A tryptophan lies among the helices that form the binding site of the target, a bacterial carboxymuconolactone decarboxylase-like domain-containing protein. A 66-residue helical minibinder was edited against this site. All structures and binding effects were predicted by a model, and experiments might show otherwise.

Target sequence: MNKELPEFLREVIKKYPGLWESYEDLGKAVGSVKGLDERCQRLVKLGIAIGSRMEGAVHSHTRKCKKAGISDDAIYHCALLGVTTIGWPSAIAALSWINDILKGFQAPKRGK

Starting binder: SSIIIKSLESILDILEQMNFSGEEIADFFKEDLSKSEITEVIDFMKEEFSNDDDFQEAVEILEKLI

Each mutant was built on and compared with the working design, the best binder up to that point. Edited residues always belong to the binder.

## Mutant 1

I4Q/E16Y replaced Ile4, which touched target Lys14, and Glu16, which lay against target His59 and Ser60 and paired with Arg63. The pair appeared highly detrimental to predicted binding. No reliable pose emerged, leaving the cause unclear.

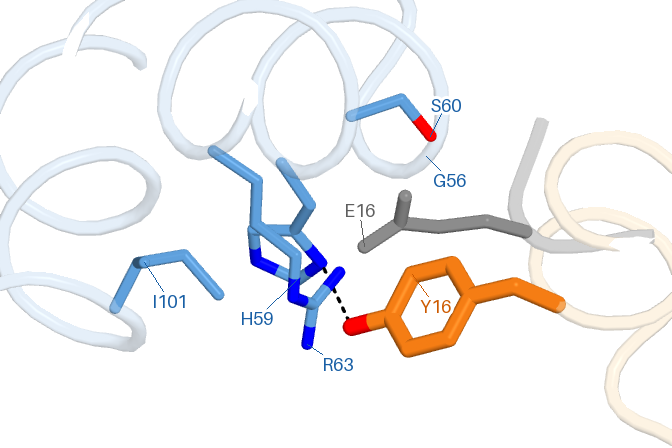
E16Y (old side chain gray, new orange) is shown with target His59, Ser60 and Arg63 (blue). Dashes in these pictures mark polar contacts in a single prediction; the text follows the consensus of the predictions, so the two can differ.

## Mutant 2

I3V/F28D altered Ile3, which met target Pro17 and Trp20, and Phe28, which rested against target Pro6, Leu9, Arg10 and Ile13. Relative to the working design, it seemed to disfavor the modelled complex. Its placement was uncertain, but both edits removed nonpolar surface.

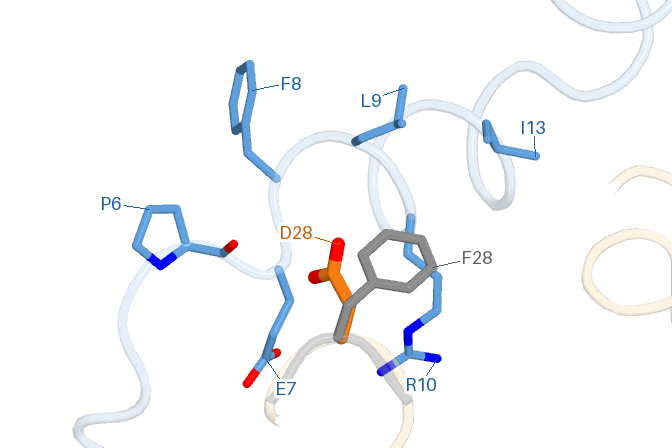
F28D is shown with target Pro6, Leu9, Arg10 and Ile13.

## Mutant 3

I3F/S7K enlarged Ile3, beside target Pro17 and Trp20, and Ser7, which hydrogen-bonded to target Trp20 and Glu24. The variant was predicted to bind more avidly and became the working design. Phe3 additionally reached target Ile13 and Glu21, while Lys7 lay along Trp20 and formed a salt bridge with Glu24. Wider nonpolar coverage and complementary charge may both have helped.

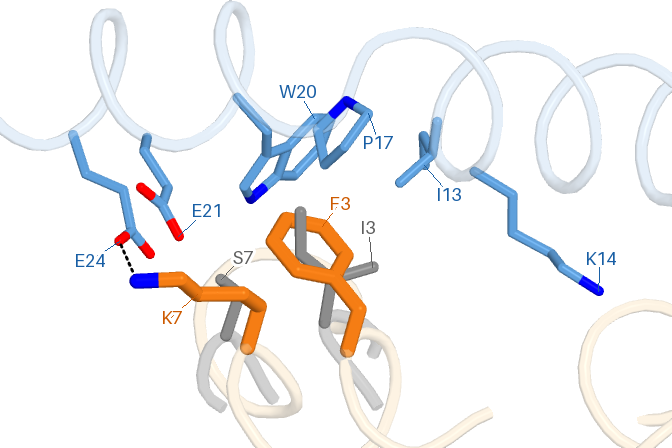
I3F/S7K is shown with target Ile13, Pro17, Trp20, Glu21 and Glu24.

## Mutant 4

I14F/E16M/F49Y changed Ile14, which contacted target Trp20 and Tyr23, Glu16, salt-bridged to target Arg63, and Phe49, also against Arg63. The combination appeared beneficial to computed binding and was carried forward. Phe14 spanned target Leu9 and Trp20, Met16 lay along His59, Ser60 and Arg63, and Tyr49 stayed against Arg63. Binder Glu48 now paired with that arginine, so packing may have improved while the lost salt bridge was replaced.

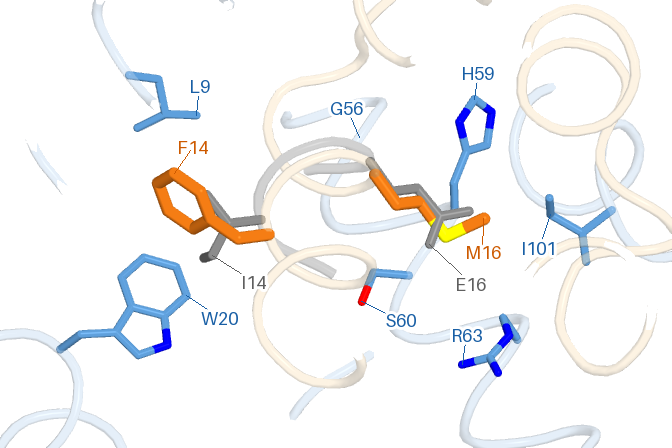
I14F and E16M are shown with target Leu9, Trp20, His59, Ser60 and Arg63.

## Mutant 5

S10Y/M18T/F28S/E48Y removed Ser10's hydrogen bonds to target Trp20 and Glu24, Met18's marginal contact with Leu5 and Leu9, Phe28's ring beside Ile13, and Glu48's salt bridges to Arg63 and Lys67. It seemed to strongly disfavor complex formation in the model. Without a dependable pose, no single edit could be blamed.

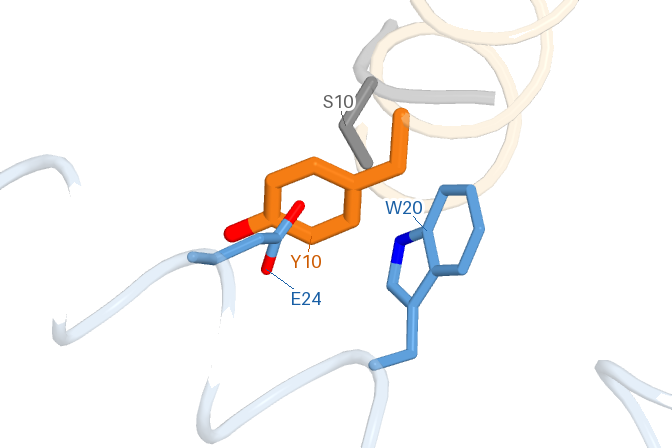
S10Y is laid onto the earlier pose beside target Trp20 and Glu24.

## Mutant 6

F3I/F28H/N51Y replaced the rings of Phe3 and Phe28, both touching target Ile13, and Asn51, which had a backbone hydrogen bond with target Lys103. The variant was expected to bind far less avidly. Its position was unresolved; histidine, though aromatic, may be too polar to replace Phe28.

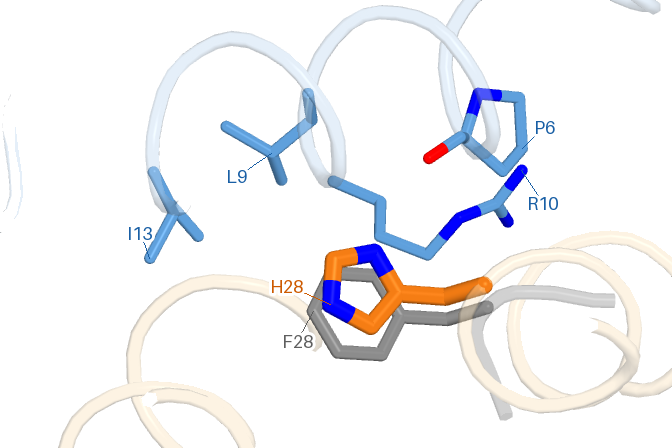
F28H is shown with target Pro6, Leu9, Arg10 and Ile13.

## Mutant 7

S10I/F28Q exchanged Ser10, hydrogen-bonded to target Trp20 and Glu24, and Phe28, set against target Leu9 and its neighbors. It appeared severely detrimental to predicted binding. The model could not settle on a pose, perhaps because a polar contact had become nonpolar and a nonpolar one polar.

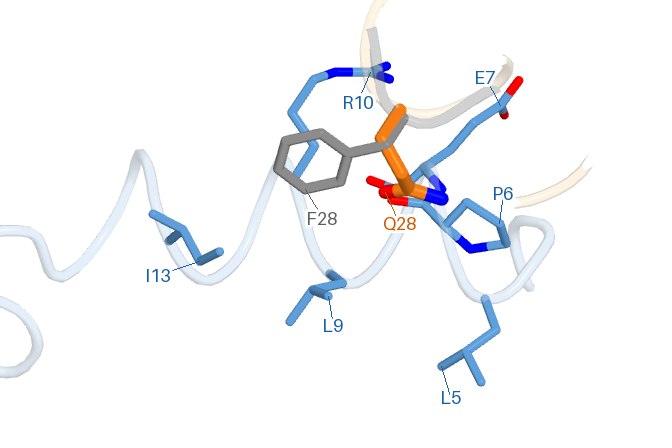
F28Q is laid onto the earlier pose near target Pro6, Leu9, Arg10 and Ile13.

## Mutant 8

E9Y/F28D/D54Q changed Phe28, on the patch around target Leu9, and Glu9 and Asp54, which had no persistent target contacts. Relative to the working design, it seemed to greatly disfavor the computed complex. No trustworthy pose resulted. Charge on that nonpolar patch was the likeliest cause, since only Phe28 had steadily engaged the target.

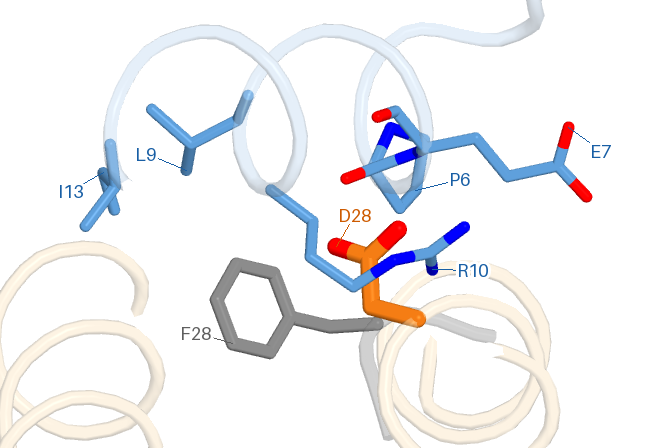
F28D is laid onto the earlier pose near target Pro6, Glu7, Leu9 and Arg10.

## Mutant 9

F3I/D32W altered Phe3, which covered target Ile13, Pro17, Trp20 and Glu21, and Asp32, which paired with target Arg10 and Lys14. The variant was predicted to bind much less avidly. Ile3 retained only Ile13 and Pro17, while Trp32 leaned on Arg10, Ile13 and Lys14. The added bulk apparently could not offset the lost ring contacts and salt bridges.

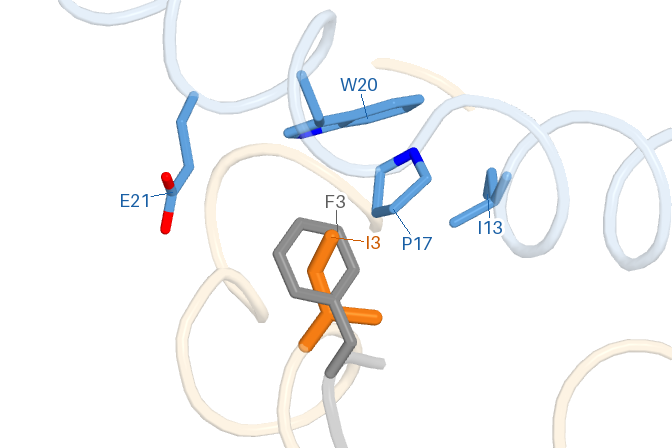
F3I is shown with target Ile13, Pro17, Trp20 and Glu21.

## Mutant 10

F14Y/D52K modified Phe14, against target Leu9 and Trp20, and Asp52, which grazed target Ile101. It appeared detrimental to modelled binding. Tyr14 kept both partners and Lys52 reached target His59, so the contacts did not explain the decline. Burying a hydroxyl may have been costly.

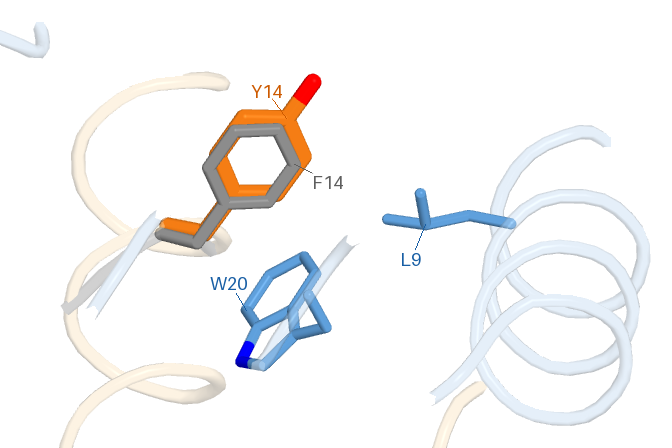
F14Y is shown with target Leu9 and Trp20.

## Mutant 11

K7Y/F14K replaced Lys7, salt-bridged to target Glu21 and Glu24, and Phe14, which spanned target Leu9 and Trp20. It seemed to strongly disfavor predicted complex formation. Tyr7 kept its neighbors but no salt bridges, and Lys14 of the binder touched only Trp20. Charge and ring had probably each moved to the less suitable position.

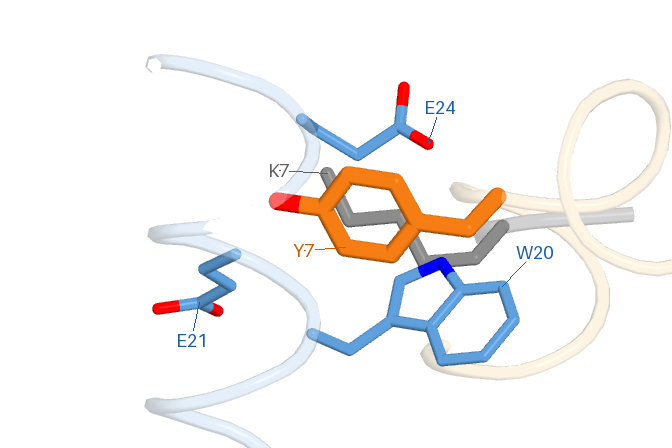
K7Y is shown with target Trp20, Glu21 and Glu24.

## Mutant 12

I4P/F20Y changed Ile4, beside target Lys14, and Phe20, against target Leu5, Pro6 and Leu9. The variant was expected to bind far less avidly. Tyr20 hydrogen-bonded to the backbone of target Glu4 but left Leu5, and Pro4 touched target Ile13. Binder Phe3 lost Ile13, Pro17 and Trp20, suggesting that proline disturbed the start of the first helix.

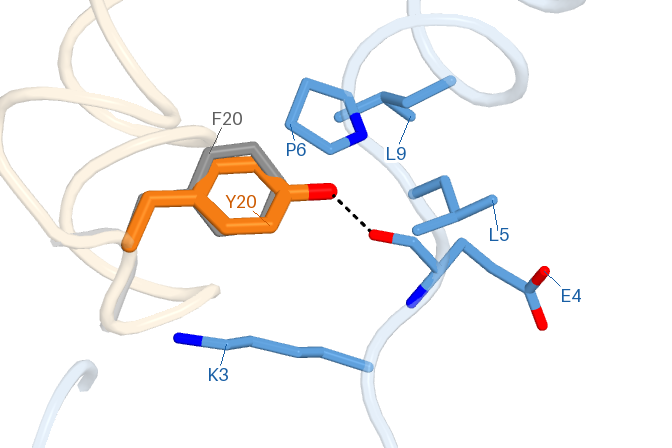
F20Y is shown with target Lys3, Glu4, Leu5, Pro6 and Leu9.

## Mutant 13

F3L/E31D shortened Phe3, which reached target Trp20 and Glu21, and Glu31, which only brushed target Arg10. It appeared detrimental to computed binding. Leu3 touched just target Ile13 and Pro17, and Asp31 sat near target Glu7. Shorter reach and charge repulsion were both plausible causes.

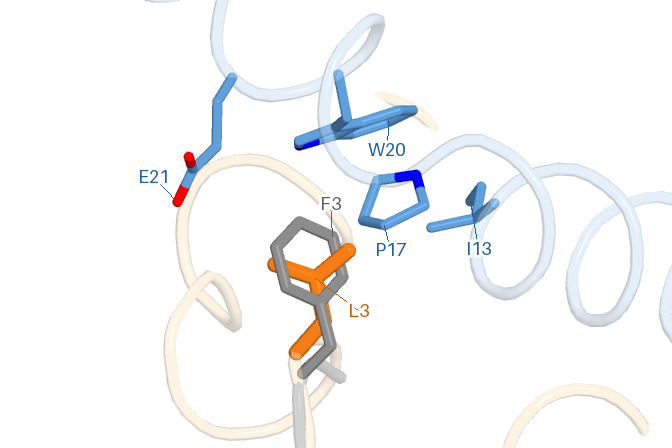
F3L is shown with target Ile13, Pro17, Trp20 and Glu21.

## Mutant 14

F3D/S10T/Y49N altered Phe3 and Ser10, both contacting target Trp20, and Tyr49, against target Arg63. Relative to the working design, it seemed to heavily disfavor the modelled complex. The binder could not be placed reliably. Losing two rings may have sufficed, so threonine's effect remained unknown.

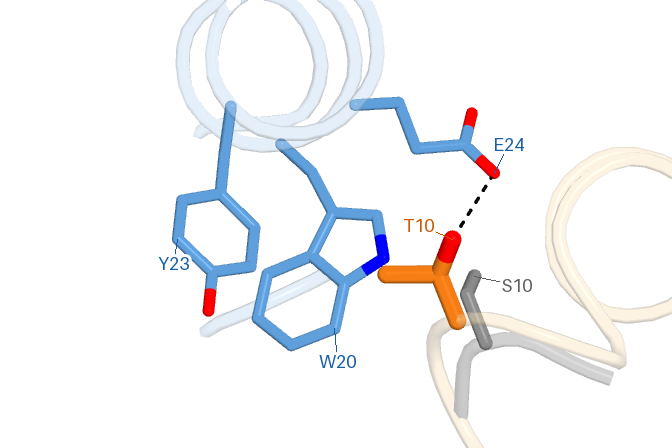
S10T is shown with target Trp20, Tyr23 and Glu24.

## Mutant 15

E24Q/S34D/I38L/D52S changed Glu24, against target Pro6, Asp52, at the fringe of target Ile101, and Ser34 and Ile38, neither in steady target contact. The variant was predicted to bind more avidly and became the working design. The edited positions kept essentially the same contacts, while binder Asn51 gained one with Ile101. These small differences did not clearly explain the gain.

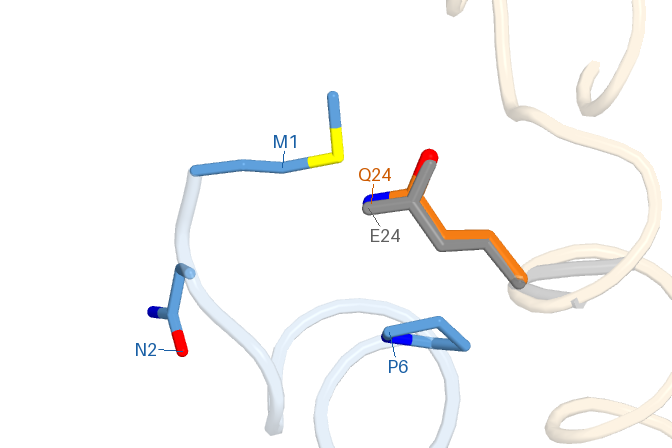
E24Q is shown with target Met1, Asn2 and Pro6.

## Mutant 16

D13N/N51S replaced Asp13, which hydrogen-bonded to target Ser60 and paired with Lys64, and Asn51, which met target Ile101 and Lys103. It appeared detrimental to predicted binding. Ser51 preserved its contacts and Asn13 still reached Ser60, making the lost Lys64 salt bridge the likeliest reason.

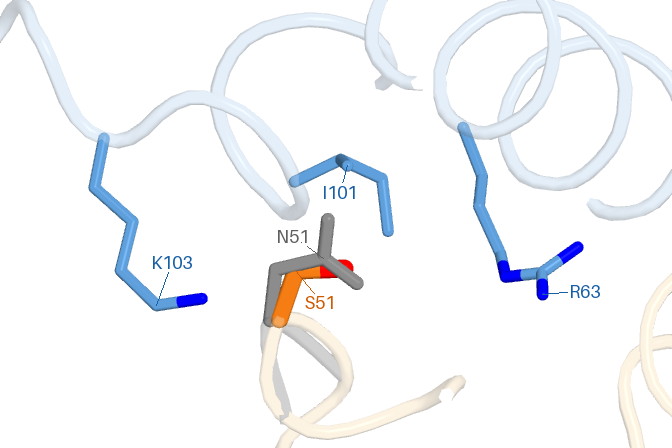
N51S is shown with target Arg63, Ile101 and Lys103.

## Mutant 17

F14Y/L15R changed Phe14, against target Leu9 and Trp20, and Leu15, which skimmed the same leucine. It seemed to sharply disfavor complex formation in the model. No convincing pose was found; both edits brought polar groups toward a nonpolar surface, which may have been costly.

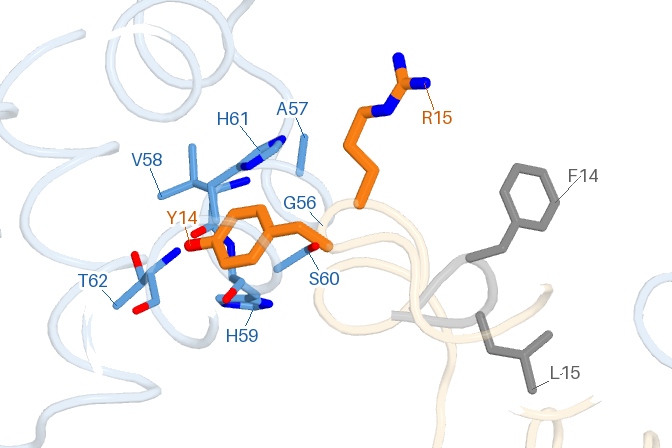
F14Y/L15R is laid onto the earlier pose, with target Gly56 through Thr62 drawn.

## Mutant 18

M18A/D32F altered Met18, lightly touching target Leu5 and Leu9, and Asp32, salt-bridged to target Arg10 and Lys14. The variant was expected to bind less avidly. Ala18 made no lasting contact, and Phe32 merely rested against Arg10. As with tryptophan, a ring here seemed a poor exchange for two charge pairs.

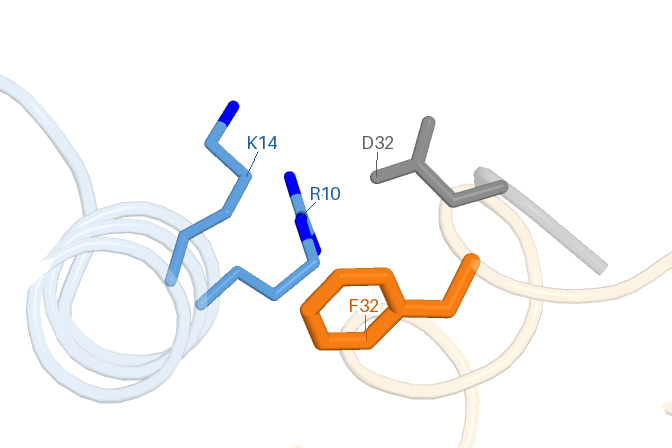
D32F is shown with target Arg10 and Lys14.

## Mutant 19

F14Y/F28R/E48D replaced Phe14 and Phe28, both touching target Leu9, and Glu48, paired with target Arg63 and Lys67. It appeared highly detrimental to computed binding. The pose was indeterminate, though arginine would plausibly be unwelcome on a nonpolar patch bordering target Arg10.

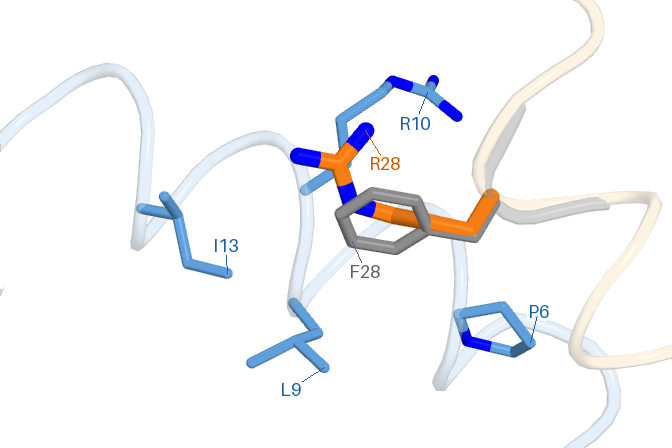
F28R is laid onto the earlier pose near target Pro6, Leu9, Arg10 and Ile13.

## What the predictions favor

Mutant 15 was the best design, carrying I3F/S7K/I14F/E16M/E24Q/S34D/I38L/F49Y/D52S. It was predicted to bind far better than the starting binder, with a confidently modelled interface.

Final binder: SSFIIKKLESILDFLMQMNFSGEQIADFFKEDLDKSELTEVIDFMKEEYSNSDDFQEAVEILEKLI

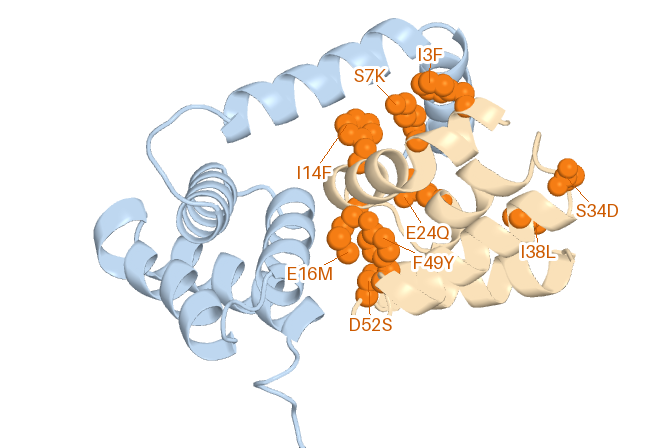
The final complex is shown with the target pale blue, the binder pale orange and the changed side chains as orange spheres.

Every mutant combined edits, so preferences at single positions remain inferences. The predictions favored phenylalanines at binder positions 3, 14, 20 and 28, covering target Leu5, Pro6, Leu9, Ile13, Pro17 and Trp20. Beside these, they favored a small serine at 10 to hydrogen-bond with target Trp20 and Glu24, and lysine at 7 to pair with target Glu21 and Glu24.

Acidic binder residues suited the target's basic ones: Asp32 for Arg10 and Lys14, Asp13 for Lys64, and Glu48 for Arg63 and Lys67. Binder Met16 and Tyr49 were accommodated against target Arg63. The predictions argued against making the four phenylalanines smaller or more polar, even by one hydroxyl, enlarging Ser10, giving up those salt bridges, or placing proline early in the first helix.